# Shaping a minibinder against Peptidase M4

The starting design is an 84-residue minibinder that lays its first strand alongside a strand of its target, Peptidase M4 from Oceanospirillales.

Target sequence: MPYLVKTLLLSLVCFAVGANADPQDKVDPDSAAELVDKGLIVSLDQLLAQHSVLTRNRMLDLELEQSDGEFTYEIEVLHADGHVSEYEFDAVTGELLQEVFGE

Starting design: MPRLRFRLRVSIEALERAISRALEREAAGEPITKEAAERIVEEVSREYGYSPEELVENLRQLAKFASGNYRRVAEAFVDMLAPQ

Predicted starting complex, target first:
Amino acid sequence: MPYLVKTLLLSLVCFAVGANADPQDKVDPDSAAELVDKGLIVSLDQLLAQHSVLTRNRMLDLELEQSDGEFTYEIEVLHADGHVSEYEFDAVTGELLQEVFGE
Amino acid sequence: MPRLRFRLRVSIEALERAISRALEREAAGEPITKEAAERIVEEVSREYGYSPEELVENLRQLAKFASGNYRRVAEAFVDMLAPQ
């Protein structure tokens, strides 16, 4: 008996991802949320979940940039000791691409 | 190509605190009313040393990059507390 309920909940979560993308009217240049809804990039909350350095330090600035068909997140972080790092993430996967250690 | 930018005036920890408190309220079966949203923002703003206006503005910006419950709750704060 409990197996069917557990399986249905997992299936429901799986079906919620990307299955029912609405038609595009316009891309809002001030919003990354439409890109997330279309499955083109990961959301900020997904990125935070993948990289604890972003949540345990202070994020100062976030940019989403597209260049040559690539989406990247660029995020400045203030560390507890007062130095700043700039992180670059692949916006499609959330993978860390580069860290520049600010002095 | 346009850049989308989110400039933080408050810590992400403060934003997550406000969202978490709203989600905890919903988990307890209570809706996020305007009164509850005002109370949460006031308390979190006082706890972290920000103005309520700064907190609401940064929740608005967070919603532009969020998904799921983060976006829904951040949007609810903005809808209830930001100027029309």

Binder L4 and F6 form backbone hydrogen bonds with target L64 and L62, while binder R3 and R5 make salt bridges to the same acidic strand. Further along the binder, K64 and F65 meet target A32, A33 and L44, and S67 hydrogen-bonds to target S43 and D45. All structures and binding effects here are computed, not measured, and may be mistaken.

Each step makes substitutions in the parent sequence, meaning the best design so far.

## The paired strand and its surroundings

Step 1. Is P2L/Y70D deleterious to binding of the target?

Prediction: No, it is highly advantageous, and this becomes the parent sequence. Binder P2 only grazes target L64, whereas L2 forms a backbone hydrogen bond with target Q66. Leucine has the backbone NH that proline lacks, which may extend the strand pairing. Binder D70 replaces tyrosine packing on target D45 with a nearby like charge, an apparent cost, although the two effects are not separated.

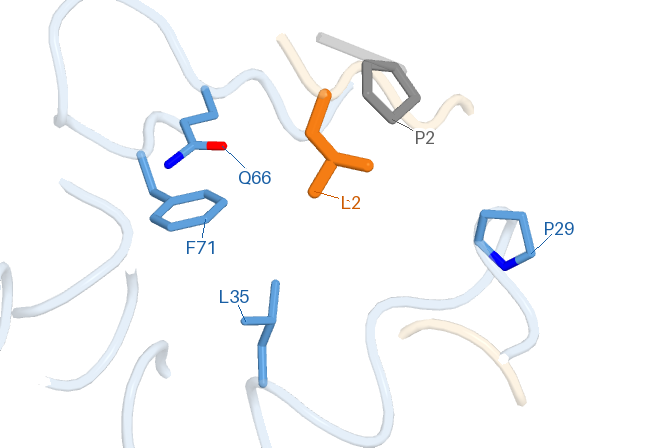
P2L, with the old side chain gray, the new one orange, and target P29, L35, Q66 and F71 blue. Throughout, dashed lines are the polar contacts of just the one model drawn; the text counts only contacts that most of the models share.

Step 2. How is binding affected by L8Q/K64R?

Prediction: Very negatively. In the parent, binder L8 rests against target M59, L60 and D61, and binder K64 against target D30 and S31. The variant cannot be placed reliably on the target, so its contacts are unknown. Polar glutamine may suit the largely hydrophobic patch poorly, but either substitution could be responsible.

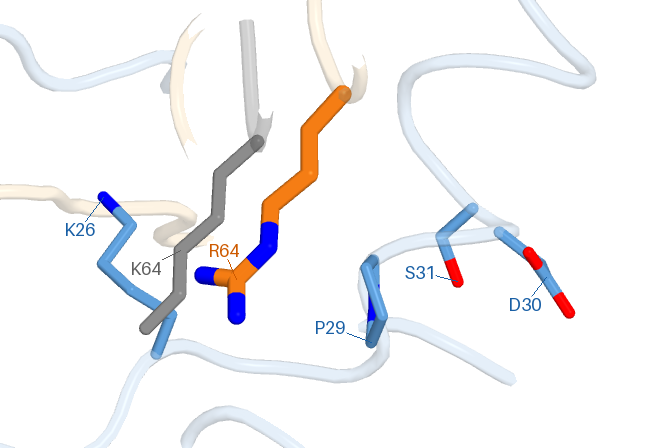
K64R with target K26, P29, D30 and S31.

Step 3. What binding outcome is expected for S11P relative to the parent sequence?

Prediction: Likely impaired. Binder S11 has no lasting target contact, while proline leans on target R58. Elsewhere, binder I12 leaves target L48 and binder S67 loses its hydrogen bond to target S43. Proline may constrain the loop leading into the first helix unfavorably.

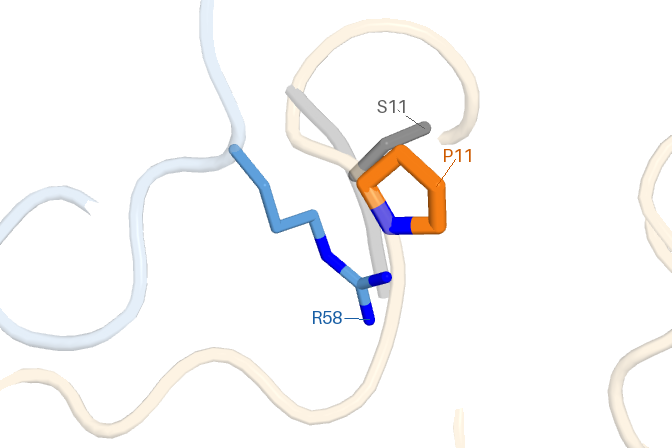
S11P beside target R58, with the old binder overlaid on the new pose.

Step 4. Is F6W/I12A harmful to binding?

Prediction: Yes, severely. Binder W6 keeps the backbone bond to target L62 but loses phenylalanine's packing against target L44 and L62. Binder A12 gives up isoleucine's contacts with target L48 and M59, and the binder shifts. Tryptophan may be too large and alanine too small for these hydrophobic sites, though their shares of the loss are unknown.

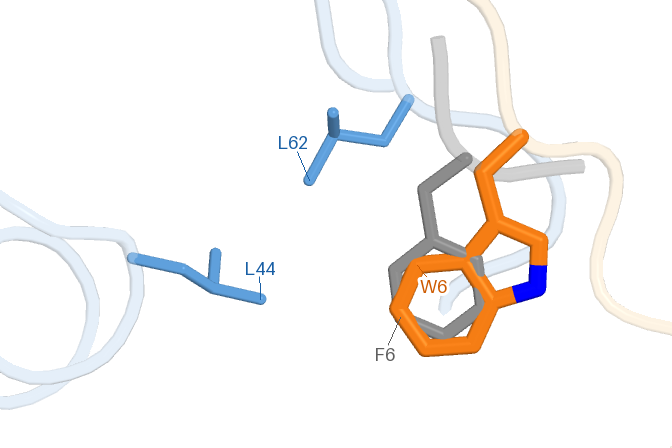
F6W with target L44 and L62.

Step 5. How does binding respond to Y50E?

Prediction: Very negatively. Both tyrosine and glutamate in this binder loop merely brush target R58, and no salt bridge forms, so local contacts do not explain the loss. Binder F6 and I12 lose packing on target L44 and L48 respectively, and binder E16 approaches the like-charged target D45. The tyrosine may support the binder's own shape.

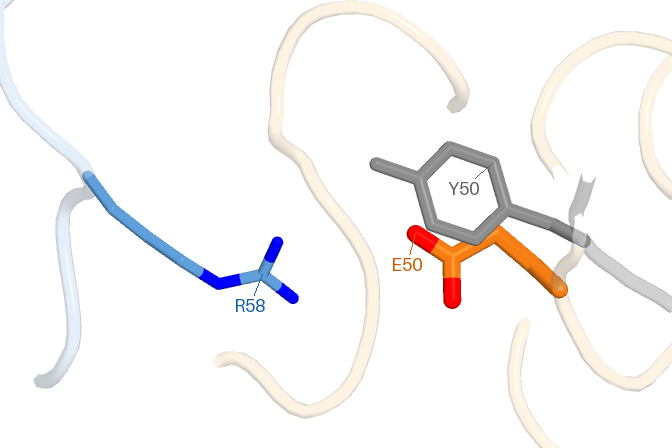
Y50E beside target R58.

## The acidic patches and the target helices

Step 6. What is expected of R3H/D70R compared with the parent sequence?

Prediction: Likely comparable binding, and the parent is retained. Binder H3 exchanges arginine's salt bridges to target E63 and E65 for a hydrogen bond and packing with E63. Binder R70 replaces repulsion from target D45 with a salt bridge. A loss at one acidic patch may offset a gain at the other.

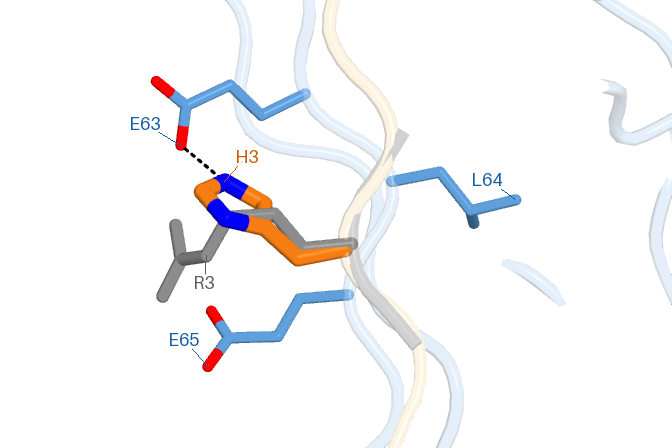
R3H with target E63, L64 and E65.

Step 7. Is K64N/S67Y deleterious to binding?

Prediction: Yes, strongly. Binder N64 keeps the backbone bond to target A32 but loses the one to A33, along with packing on D30 and S31. Binder Y67 lies against target V36 and S43, giving up serine's hydrogen bonds to S43 and D45. The backbone bond from binder F65 to target L44 also disappears, suggesting that together the substitutions unseat this segment.

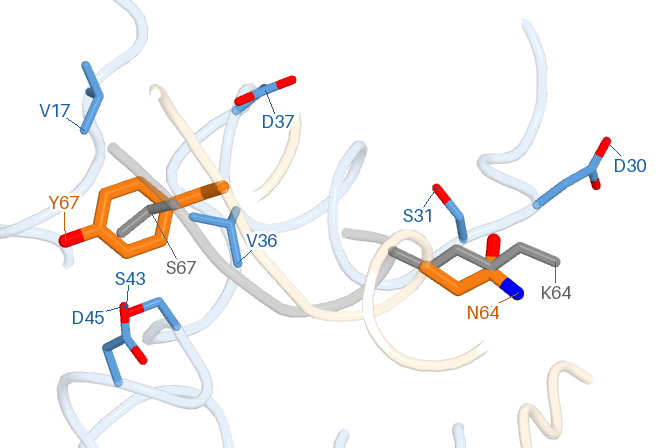
S67Y and K64N with target residues including D30, S31, V36, S43 and D45.

Step 8. How is binding affected by R7K/A66Y?

Prediction: Negatively. Binder position 7 only skims target L60 and D61 with either side chain. Tyrosine at 66 presses on target L44 and D45, which alanine hardly reaches, but binder L4 loses its packing on target D30, S31 and A32. The added bulk may disturb the fit elsewhere, though R7K cannot be cleared of a role.

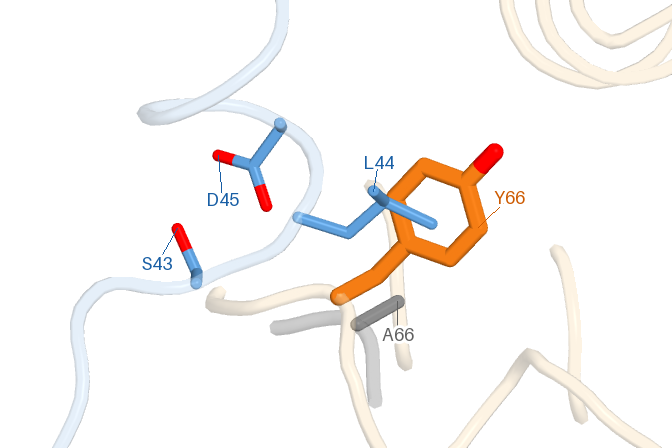
A66Y with target S43, L44 and D45.

## The first strand and its adjoining loop

Step 9. How is L4I expected to compare with the parent sequence?

Prediction: Binding is likely impaired. Binder I4 retains packing on target D30, S31 and A32 and the backbone bond to target L64, but no longer packs against L64. Binder I12 also parts from target L48. Isoleucine branches closer to the backbone than leucine, so shape appears to matter here as well as hydrophobicity.

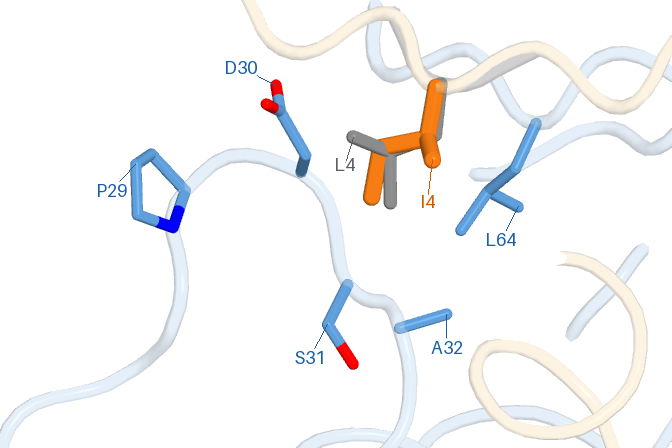
L4I with target P29, D30, S31, A32 and L64.

Step 10. Does L2N/R3Y harm binding?

Prediction: Yes, greatly. Binder N2 preserves the backbone bond to target Q66. Binder Y3 still lies against target E65 but cannot make arginine's salt bridges to E63 and E65, and binder L4 loses packing on target L64. Removing positive charge opposite an acidic strand is a plausible cause, though L2N may contribute.

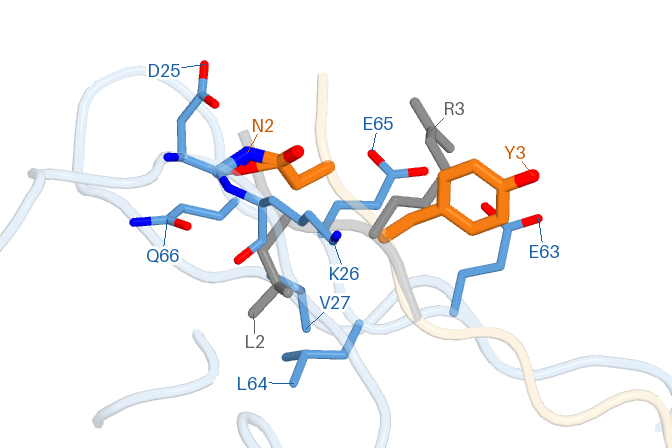
L2N and R3Y with target residues including E63, L64, E65 and Q66.

Step 11. How does L8P affect binding?

Prediction: Positively, and this becomes the parent sequence. Binder P8 keeps contact with target M59, while giving up leucine's packing on L60 and D61 and its backbone bond to L60. Binder K64 gains a backbone hydrogen bond to target S31 and binder D70 now packs against target D45, although binder F6 leaves target L44. These trades do not clearly explain the gain; proline may hold the loop in a helpful shape.

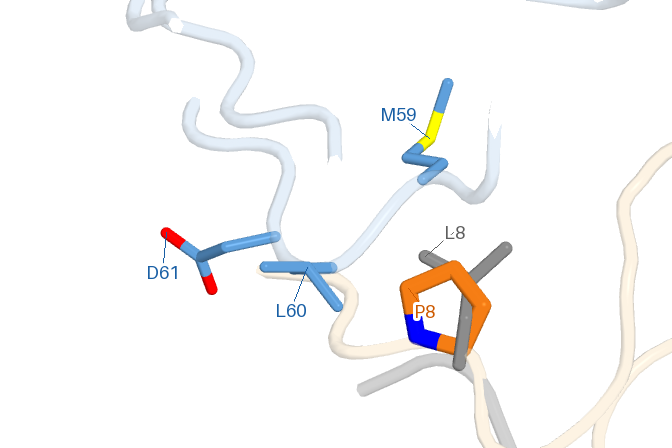
L8P with target M59, L60 and D61, the old binder overlaid on the new pose.

## The binder helices and the loop facing target D45

Step 12. What binding outcome is expected for A66L relative to the parent sequence?

Prediction: Likely much impaired. Binder A66 sits lightly by target V36, S43 and D45, whereas leucine just grazes target A33 in a shifted pose. Binder K64 loses its hydrogen bond and packing with target S31, and binder I12 leaves target L48. This lone substitution suggests that position 66 has little room for bulk.

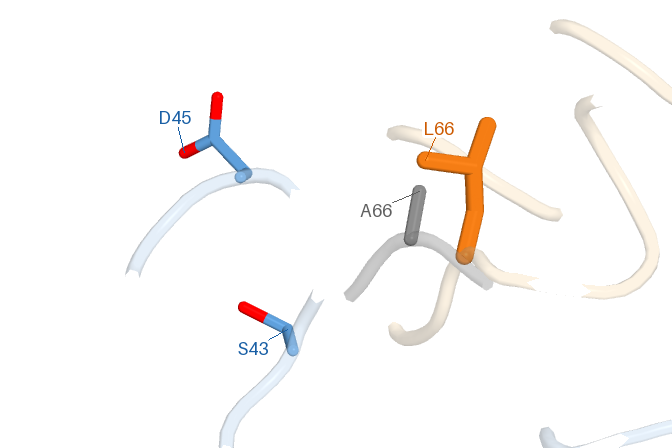
A66L with target S43 and D45.

Step 13. Is I19E/L23A deleterious to binding?

Prediction: Yes, highly. Neither position in the binder's first helix holds a steady target contact, before or after. Yet the pose moves, and binder R9 and K64 lose backbone hydrogen bonds to target R58 and S31 respectively. Charging one hydrophobic residue and shrinking another may disrupt the core that positions the interface.

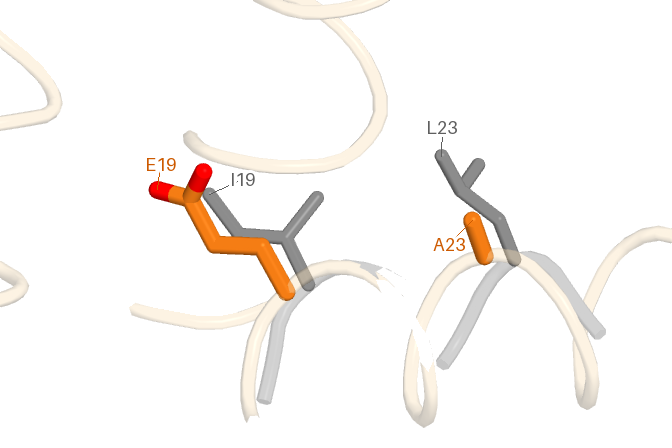
L23A and I19E, with the old binder overlaid on the new pose and no target residue near enough to draw.

Step 14. How does binding respond to K64R/A66L?

Prediction: Very negatively. Binder R64 lies against target D30 instead of S31 and loses the hydrogen bonds to S31 and A33, while binder L66 scarcely reaches target A33. Binder F65 loses packing on target A32 and its backbone bond to target L44. Since A66L alone is predicted to be very damaging, the cost of K64R remains uncertain.

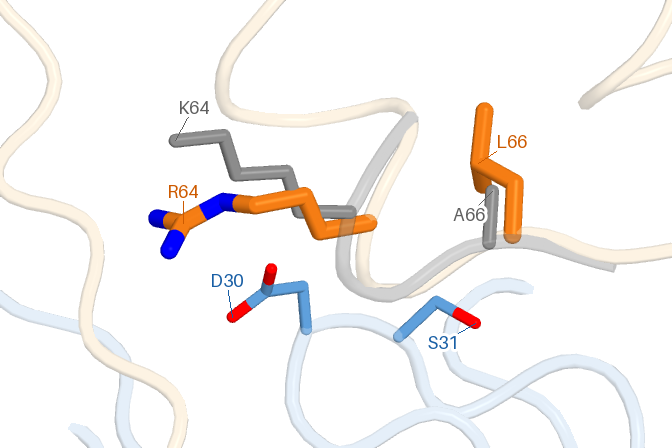
K64R and A66L with target D30 and S31, the old binder overlaid on the new pose.

Step 15. What is expected of A66L/E75R compared with the parent sequence?

Prediction: Binding is likely much impaired. Binder L66 now packs against target D45, but binder D70 stops doing so, and binder K64 loses its hydrogen bond to target S31. Binder position 75 makes no lasting contact with either charge. E75R evidently fails to offset the larger side chain at 66.

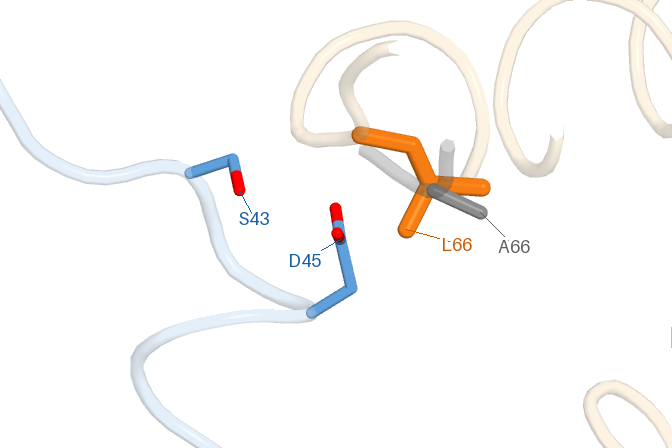
A66L beside target S43 and D45.

Step 16. Is N69D harmful to binding?

Prediction: No, it is about neutral, and the parent is retained. Neither asparagine nor aspartate at this position in the binder's fourth helix engages the target steadily, which may be why the added charge is tolerated.

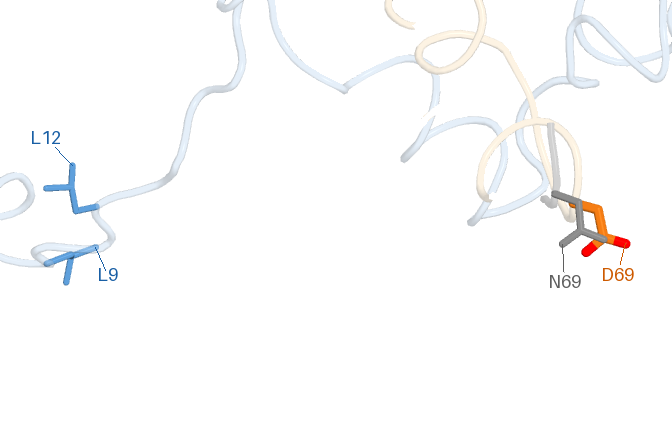
N69D with target L9 and L12.

## The whole interface

The best design carries P2L/L8P/Y70D and is predicted to bind far better than the starting design.

Final sequence: MLRLRFRPRVSIEALERAISRALEREAAGEPITKEAAERIVEEVSREYGYSPEELVENLRQLAKFASGNDRRVAEAFVDMLAPQ

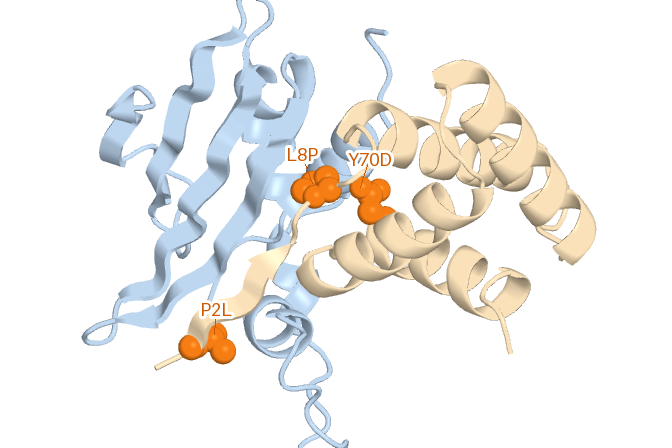
The final complex, with the target pale blue, the binder pale orange and side chains that differ from the start as orange spheres.

The predictions favor a binder strand whose positions 2, 4 and 6 pair by their backbones with target Q66, L64 and L62. Position 2 appears to need a free backbone NH, and leucine is preferred to isoleucine at 4. Arginines at binder positions 3, 5 and 7 complement target E65, E63 and D61. Proline is favored at binder position 8 but disfavored at 11.

Binder F6, I12, L62 and F65 supply hydrophobic packing across target L44, L48, M59 and L62. The best model also keeps binder K64 against target S31 to A33, the small polar S67 bonded to target S43 and D45, and R71 paired with target D37. Binder D70 is carried along without evidence that its charge helps.

The predictions argue against enlarging binder A66, replacing Y50 with glutamate, or stripping the hydrophobic pair I19 and L23. They favor keeping the binder's shape intact, since even residues with little or no target contact can disturb the modelled interface.